Mutating a helical minibinder against EngB

A tyrosine, lying one helical turn from a phenylalanine, marked the aromatic end of the site studied on the probable GTP-binding protein EngB from Chlorobiales. All structures and changes in binding described here were computed, and none was checked by measurement.

Target sequence: MNITTADFFCSYSSLNGLPSDGRPEIVFVGRSNVGKSSLLNSLCARKGLAKTSSTPGKTRLINYFIINDNLYFVDLPGYGYAKVGQGERESWGKLLTGYIQKRGEIALVVLLVDSRHPGMASDLEMMEFLDYCGRPFGIVLTKWDKLKQAEKSKASRTIESCAPNARFIVNYSSLSGSGRDRLLASIDTFTQ

Starting binder, 64 residues: DAAEILRRALRIYRRVRRSGGDSEDREEALAFAKSIFEVVLDDIDDPELVKEIEKELEEEIKKN

Backbone model:
Amino acid sequence: MNITTADFFCSYSSLNGLPSDGRPEIVFVGRSNVGKSSLLNSLCARKGLAKTSSTPGKTRLINYFIINDNLYFVDLPGYGYAKVGQGERESWGKLLTGYIQKRGEIALVVLLVDSRHPGMASDLEMMEFLDYCGRPFGIVLTKWDKLKQAEKSKASRTIESCAPNARFIVNYSSLSGSGRDRLLASIDTFTQ
Amino acid sequence: DAAEILRRALRIYRRVRRSGGDSEDREEALAFAKSIFEVVLDDIDDPELVKEIEKELEEEIKKN
């Protein structure tokens, strides 16, 4: 897959009014601060397309980006930022689970996992939920550039053990762009 | 099978509760597990089974 155009399309605060134009959706999900916005910008070769923020906002949005005028990259709200109330945490969970369960246009879910913390409980729950909903998913080990060689080997073994149903595992560095072509090739197999 | 799906969800919940890991990840995983339970329960067409499952979940939460 070559990305020739990538633009912001729309943001949604609920499941109402999502696009109904038949374009497939590649969904990006992961814990807050896993590097999802940086990965989206790196993957699309666009500075500032997806906003990078370490501060949780009051409003959690599903962000749509139109890619090559023929598919969407969908940025789901990050799960797992701890310093919010229980009600906000439940609202985030309902939006994520509702989208994943109900959205027929999903062609692939790309689950971002921080390579320094493979096997976190919330990531394992997301994998179980994706399997329950019958969603094909692949794993991206983010921040790969931050690991030493021994840590890389350990992270790979851990994620392979934890994610037997993942369609692919790609090691990614948004800093260097390492893994970009491999991830795009893997995504392309689900858009045909 | 709804019973199989419930047991998988309860296994995740128990694993998270037993975990001695990061307290932030634990709190989030428990909240996300609750959202997953709600989705699974909505798929079950048997109101008596739903009531039974909700009881089991509340008992697991109360065990701390």

That tyrosine, Tyr132, and its neighbor Phe129 lay beside the target's acidic Glu125 and Glu128, with Arg31 toward the far end of the site. The binder's second helix ran along this surface, flanked by its first. Each trial mutated the working design, meaning the best design up to that point.

In trial 1, E28D+A29P, taken as a pair, appeared to disfavor predicted binding. In the binder's second helix, Glu28 had formed a salt bridge with target Arg31, and Ala29 had rested on target Ala121 and Ser122. The mutant could not be placed reliably. Proline may have distorted the helix, or the shorter aspartate may have fallen short of the arginine.

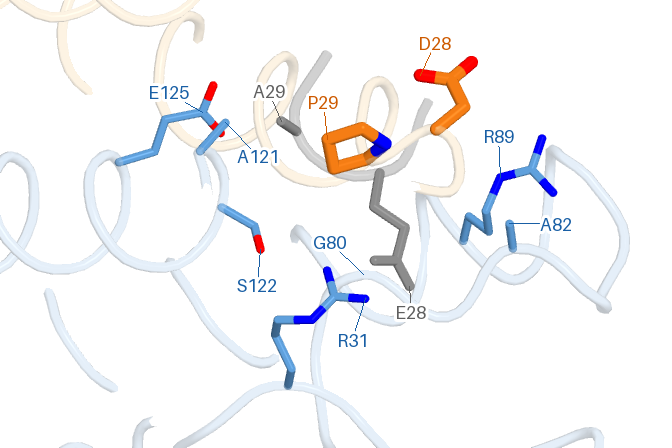
E28D+A29P near target Arg31, Ala121 and Ser122, with old side chains gray, new ones orange and target residues blue. Each close-up shows one of several predicted models, with close polar atoms joined by dashes; a bond that most other predictions lack is treated as absent in the text.

In trial 2, L30M+F32Y+E38D, when introduced into the binder, impaired modelled binding. Of these second-helix residues, only Phe32 had been well engaged, against target Thr97, Glu125 and Met126. No dependable complex emerged, perhaps because the added hydroxyl was hard to bury there.

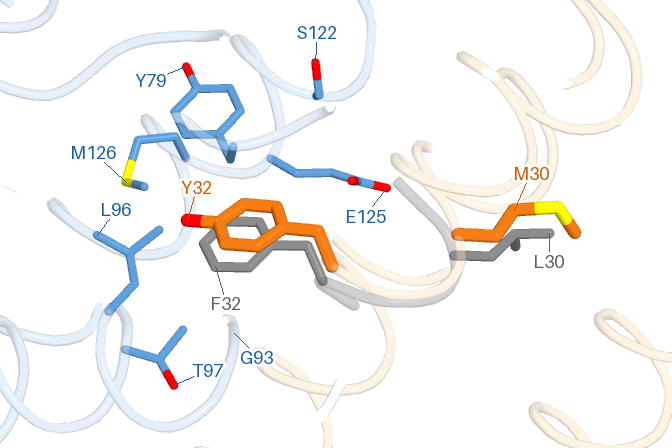
F32Y and L30M, with target Tyr79, Thr97, Glu125 and Met126.

In trial 3, there was reason to expect that I5F+D25E made binding stronger. In the first helix, Ile5 had touched target Tyr132, whereas Phe5 also reached Glu128 and Phe129, suggesting that a ring covered this patch better. In the second, Glu25 kept target Met120 but gave up the aspartate's bonds to Arg31, Ala121 and Ser122, while binder Glu28 gained a hydrogen bond to that serine. Both mutations entered the working design.

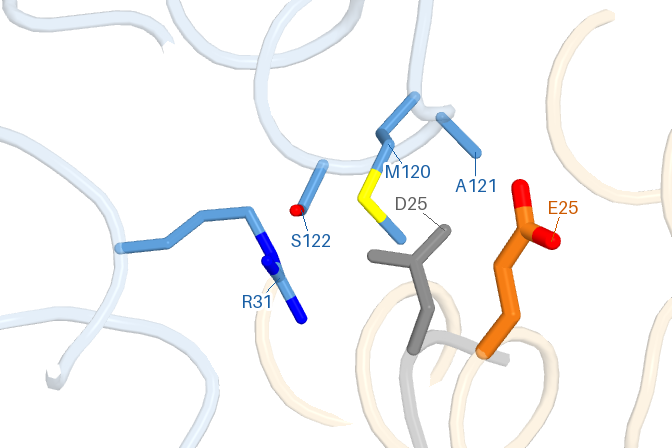
D25E beside target Arg31, Met120, Ala121 and Ser122.

In trial 4, E38A+V39A, taken together, appeared binding-neutral in the prediction and was not kept. Binder position 38 lost its salt bridge to target Lys94. Position 39 lost its packing against target Thr97, Gln101 and Phe129, showing only a backbone hydrogen bond to Gln101. The contacts did not explain why this cost so little.

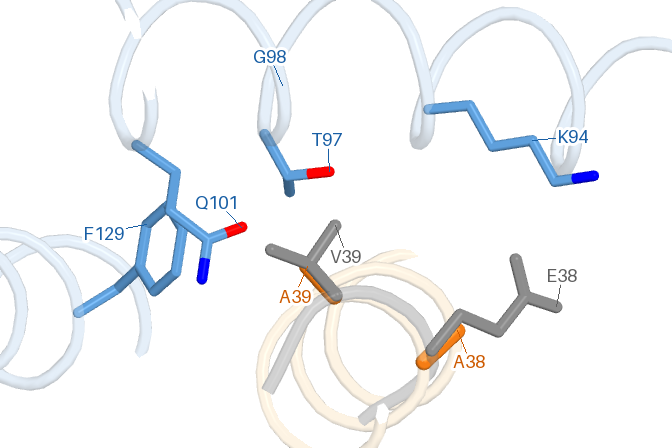
E38A+V39A with target Lys94, Thr97, Gln101 and Phe129.

In trial 5, E24R+E27D+E28L, once introduced, weakened predicted binding. Binder positions 24 and 27 had little target contact to lose. Leu28 lay against target Gly80, Tyr81 and Ala82 but could not reproduce the glutamate's bonds to Arg31 and Ser122, a plausible source of the decline.

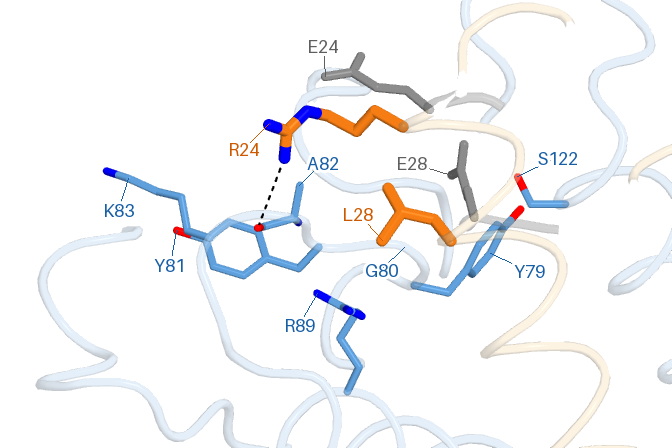
E28L and E24R near target Gly80, Tyr81, Ala82 and Ser122.

In trial 6, A2P was expected to make binding stronger, and it joined the working design. Binder Pro2 touched target Tyr132 just as alanine had, so the contacts gave no clear reason. Proline is often comfortable at the start of a helix and may have steadied this end.

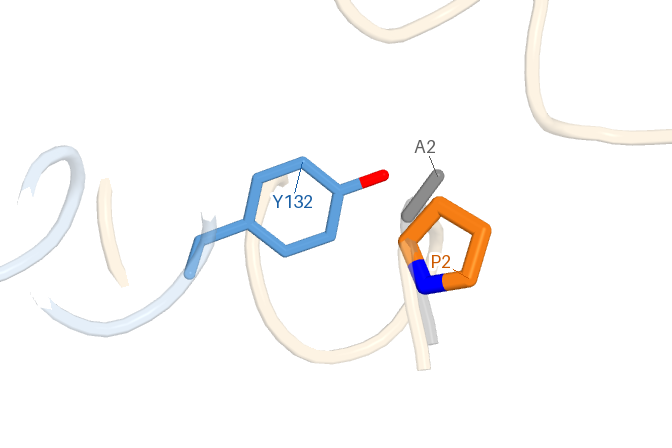
A2P beside target Tyr132.

In trial 7, R15K+F32Y, taken as a pair, appeared to disfavor predicted binding strongly, and no trustworthy arrangement was found. Binder Arg15, in the first helix, had no persistent partner, while Phe32 had nestled among target Thr97, Ser122, Glu125 and Met126. Suspicion again fell on the hydroxyl, although tyrosine was never tried alone.

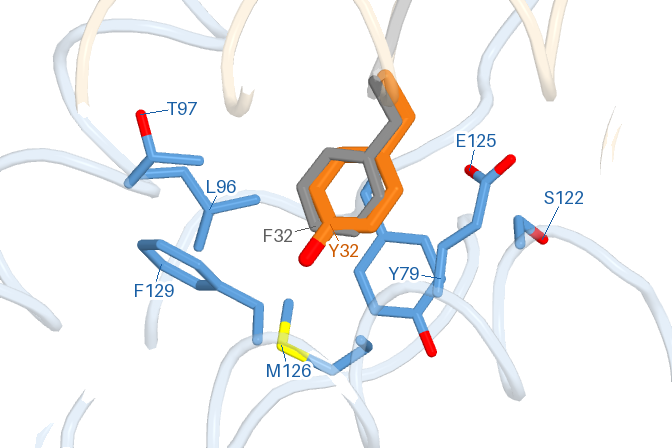
F32Y among target Tyr79, Thr97, Ser122, Glu125 and Met126.

In trial 8, F5Q+E24D, when introduced, greatly impaired modelled binding. Binder Gln5 retained target Tyr132 but lost Glu128 and Phe129, while position 24 stayed on target Ala82. A flexible, polar side chain was probably a poor substitute for the broad ring.

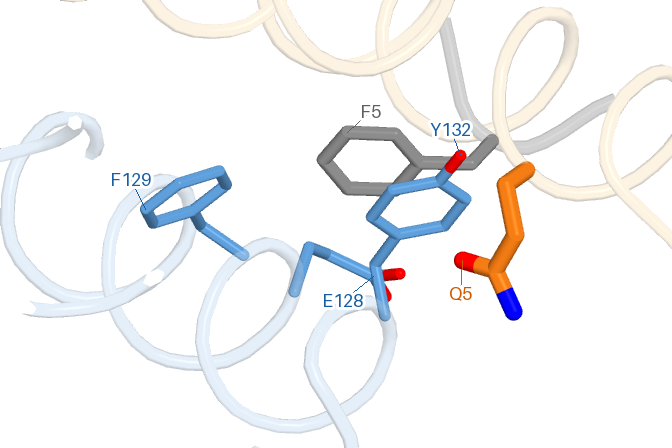
F5Q facing target Glu128, Phe129 and Tyr132.

In trial 9, there was reason to expect that V40I made binding weaker. This second-helix position still met target Phe129 and Tyr132, but binder Glu38 stopped packing against target Lys94, and binder Val39 lost its backbone hydrogen bond to target Gln101. The extra carbon may have nudged the helix away.

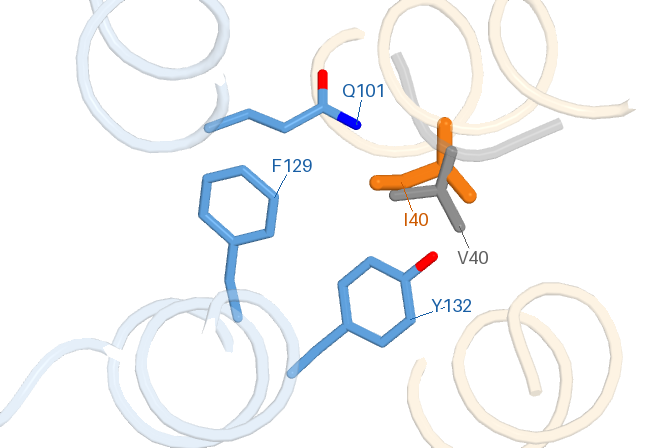
V40I with target Gln101, Phe129 and Tyr132.

In trial 10, F5G+E38S, taken together, appeared highly unfavorable for computed binding. Binder Gly5 only grazed target Tyr132, and its helix-mates Pro2 and Ile12 lost contacts too. Binder Ser38 let go of target Lys94, but that loss had been tolerated in trial 4, pointing to the missing ring or glycine's flexibility.

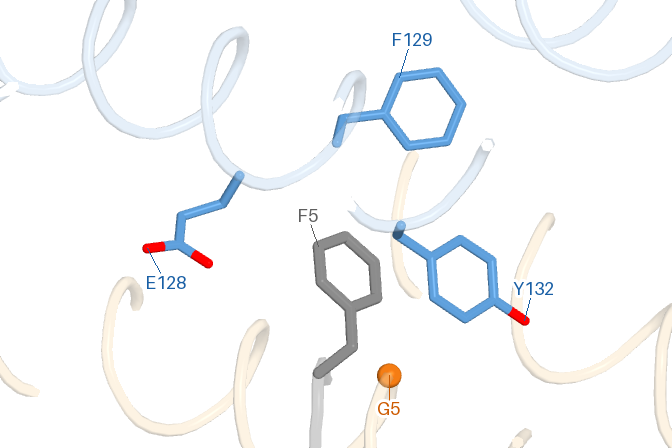
F5G opposite target Glu128, Phe129 and Tyr132.

In trial 11, E25R+E27D+A33Q, placed in the second helix, sharply impaired predicted binding. Binder Arg25 still touched target Met120, and Gln33 gained a hydrogen bond to target Glu125. However, binder position 27 lost a salt bridge to target Arg89, and Glu28 lost its bond to target Ser122. A positive charge near target Arg31 may also have been unwelcome.

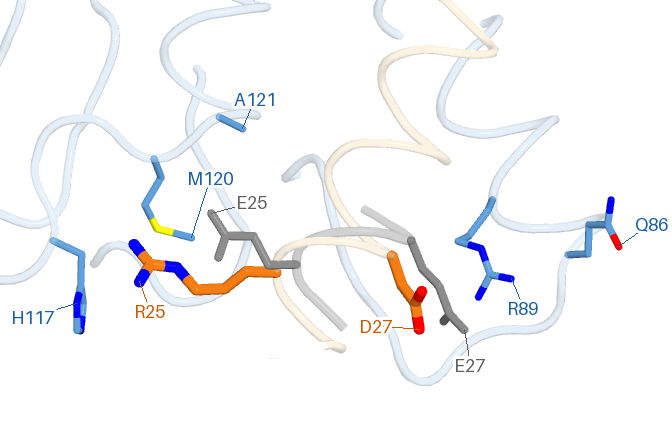
E25R and E27D near target Arg89, Met120 and Ala121.

In trial 12, E24K+E38R+V40E was expected to make binding much weaker, and the complex could not be modelled with confidence. Binder Glu24 had touched target Ala82, and Glu38 had paired with target Lys94. Both charges were reversed, while a charged group replaced Val40 against target Phe129 and Tyr132, where shedding its water would probably be costly.

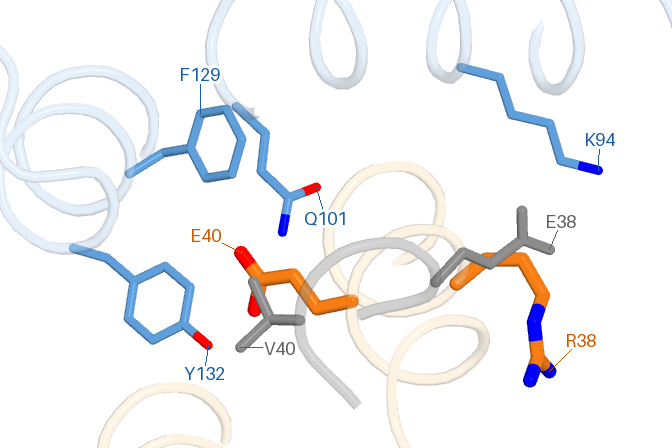
V40E and E38R with target Lys94, Gln101, Phe129 and Tyr132.

In trial 13, E25L+E27L+A33N, taken as a set, appeared to disfavor predicted binding heavily. The binder's new leucines gave up contact with target Met120 and the salt bridge to Arg89, while binder Asn33 settled against target Glu125. Binder Glu28 also lost its hold on target Ser122. Nonpolar replacements for acids seemed ill suited to this arginine-bearing end.

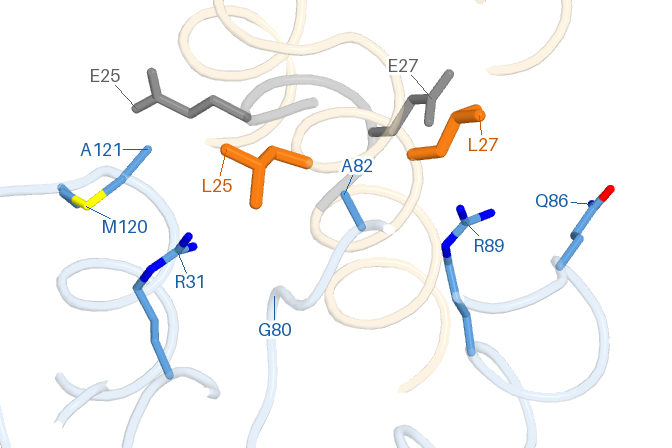
E25L and E27L near target Arg31, Arg89 and Met120.

In trial 14, R8N+F32R, when introduced, severely impaired modelled binding and left the binder's placement uncertain. Binder Arg8 had formed a salt bridge with target Glu128, which neutral asparagine could not replace. Arginine at binder position 32 probably also fitted poorly where the ring had met target Thr97 and Met126.

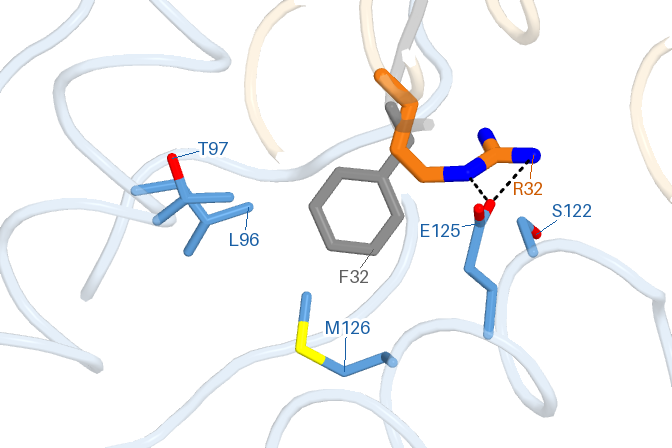
F32R among target Leu96, Thr97, Ser122, Glu125 and Met126.

In trial 15, there was reason to expect that A29V+F32L made binding stronger, and both were carried forward. Binder Val29 pressed against target Ala121, Ser122 and Glu125, where alanine had made only glancing contact. Binder Leu32 kept target Ser122 and Met126 and exchanged Thr97 and Glu125 for Tyr79. Leucine may have fitted this hollow better while staying nonpolar, but the two effects were not separated.

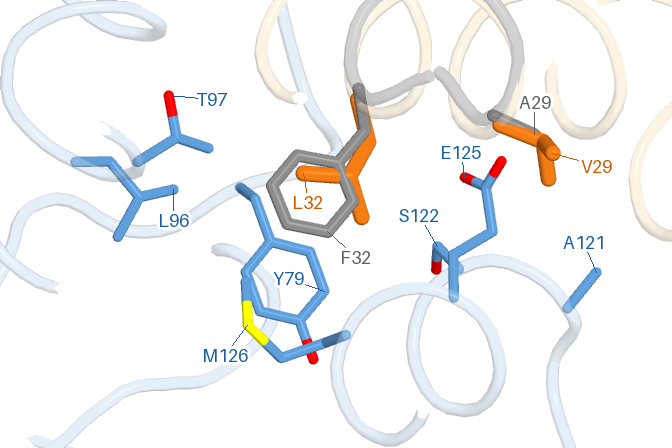
A29V+F32L with target Tyr79, Ala121, Ser122, Glu125 and Met126.

In trial 16, A9L+L10I+V29A, taken together, appeared to favor predicted binding strongly and became the working design. In the first helix, Leu9 packed against target Glu125, which alanine had only brushed, while position 10 remained off the interface. Binder position 29 returned to light contact. Binder Val16, Glu25 and Ile36 picked up target Ala121, Met120 and Glu125, respectively, though binder Asp43 lost a hydrogen bond to target Gln101. Shifting bulk between the helices may have let both seat better.

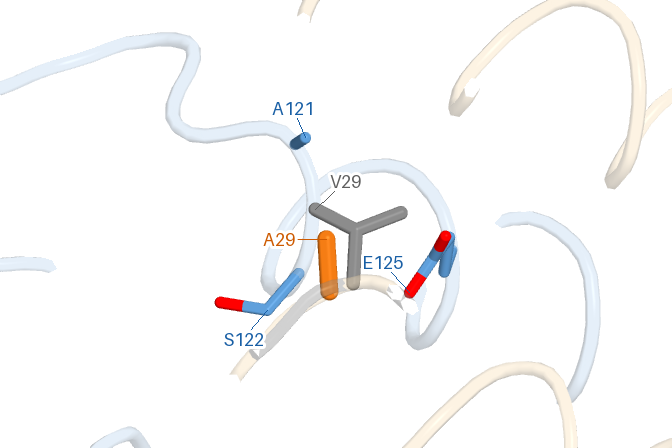
V29A beside target Ala121, Ser122 and Glu125.

In trial 17, R15H+S35I+E38K, when introduced, had essentially no effect on predicted binding and was not kept. Binder His15 stayed clear of the target. Binder Ile35 packed against target Gly93 and Thr97, where serine had touched the first and made a backbone hydrogen bond to the second. Binder position 38 traded a faint contact with target Lys94 for a salt bridge to Glu90, without evident net benefit.

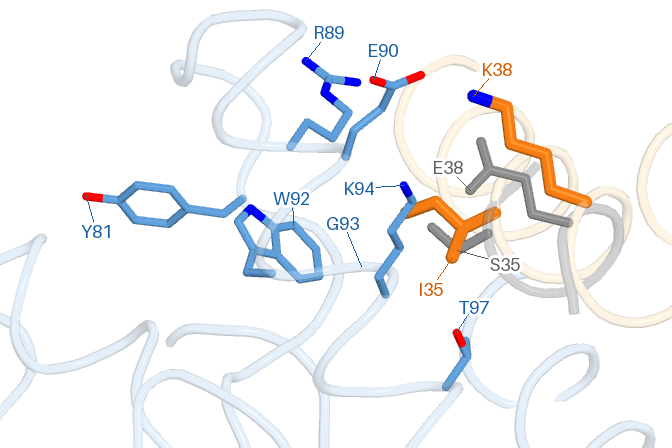
S35I and E38K near target Glu90, Gly93, Lys94 and Thr97.

The best design overall came from trial 16. It carried A2P+I5F+A9L+L10I+D25E+F32L, had a confidently modelled interface, and was predicted to bind far better than the start.

Final binder: DPAEFLRRLIRIYRRVRRSGGDSEEREEALALAKSIFEVVLDDIDDPELVKEIEKELEEEIKKN

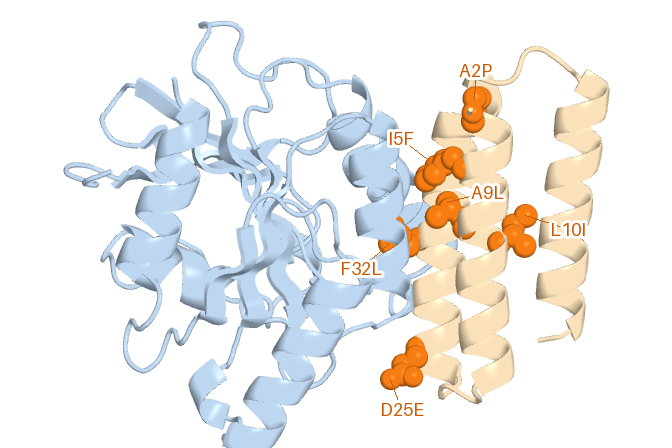
The whole final complex, with the target pale blue, the binder pale orange and side chains that differ from the start as orange spheres.

The predictions favored a binder that covered the target's Phe129 and Tyr132 patch with nonpolar residues: proline at position 2, an aromatic ring at 5, isoleucine at 36 and a compact valine at 40. In the middle, they favored binder Leu32 against target Tyr79 and Met126, and binder Leu9 on target Glu125 combined with a small residue at 29. Around this core, the favored design paired binder Glu28 with target Arg31 and binder Arg8 with target Glu128, and kept an acid at 25. Binder position 38 seemed more permissive. Only A2P and V40I were tried alone, so the other preferences were inferences.

The predictions disfavored extra bulk at binder position 40, along with combinations that put tyrosine or arginine at 32, glutamine or glycine at 5, proline at 29 or a charge at 40, or that stripped the acids from 25 or 28.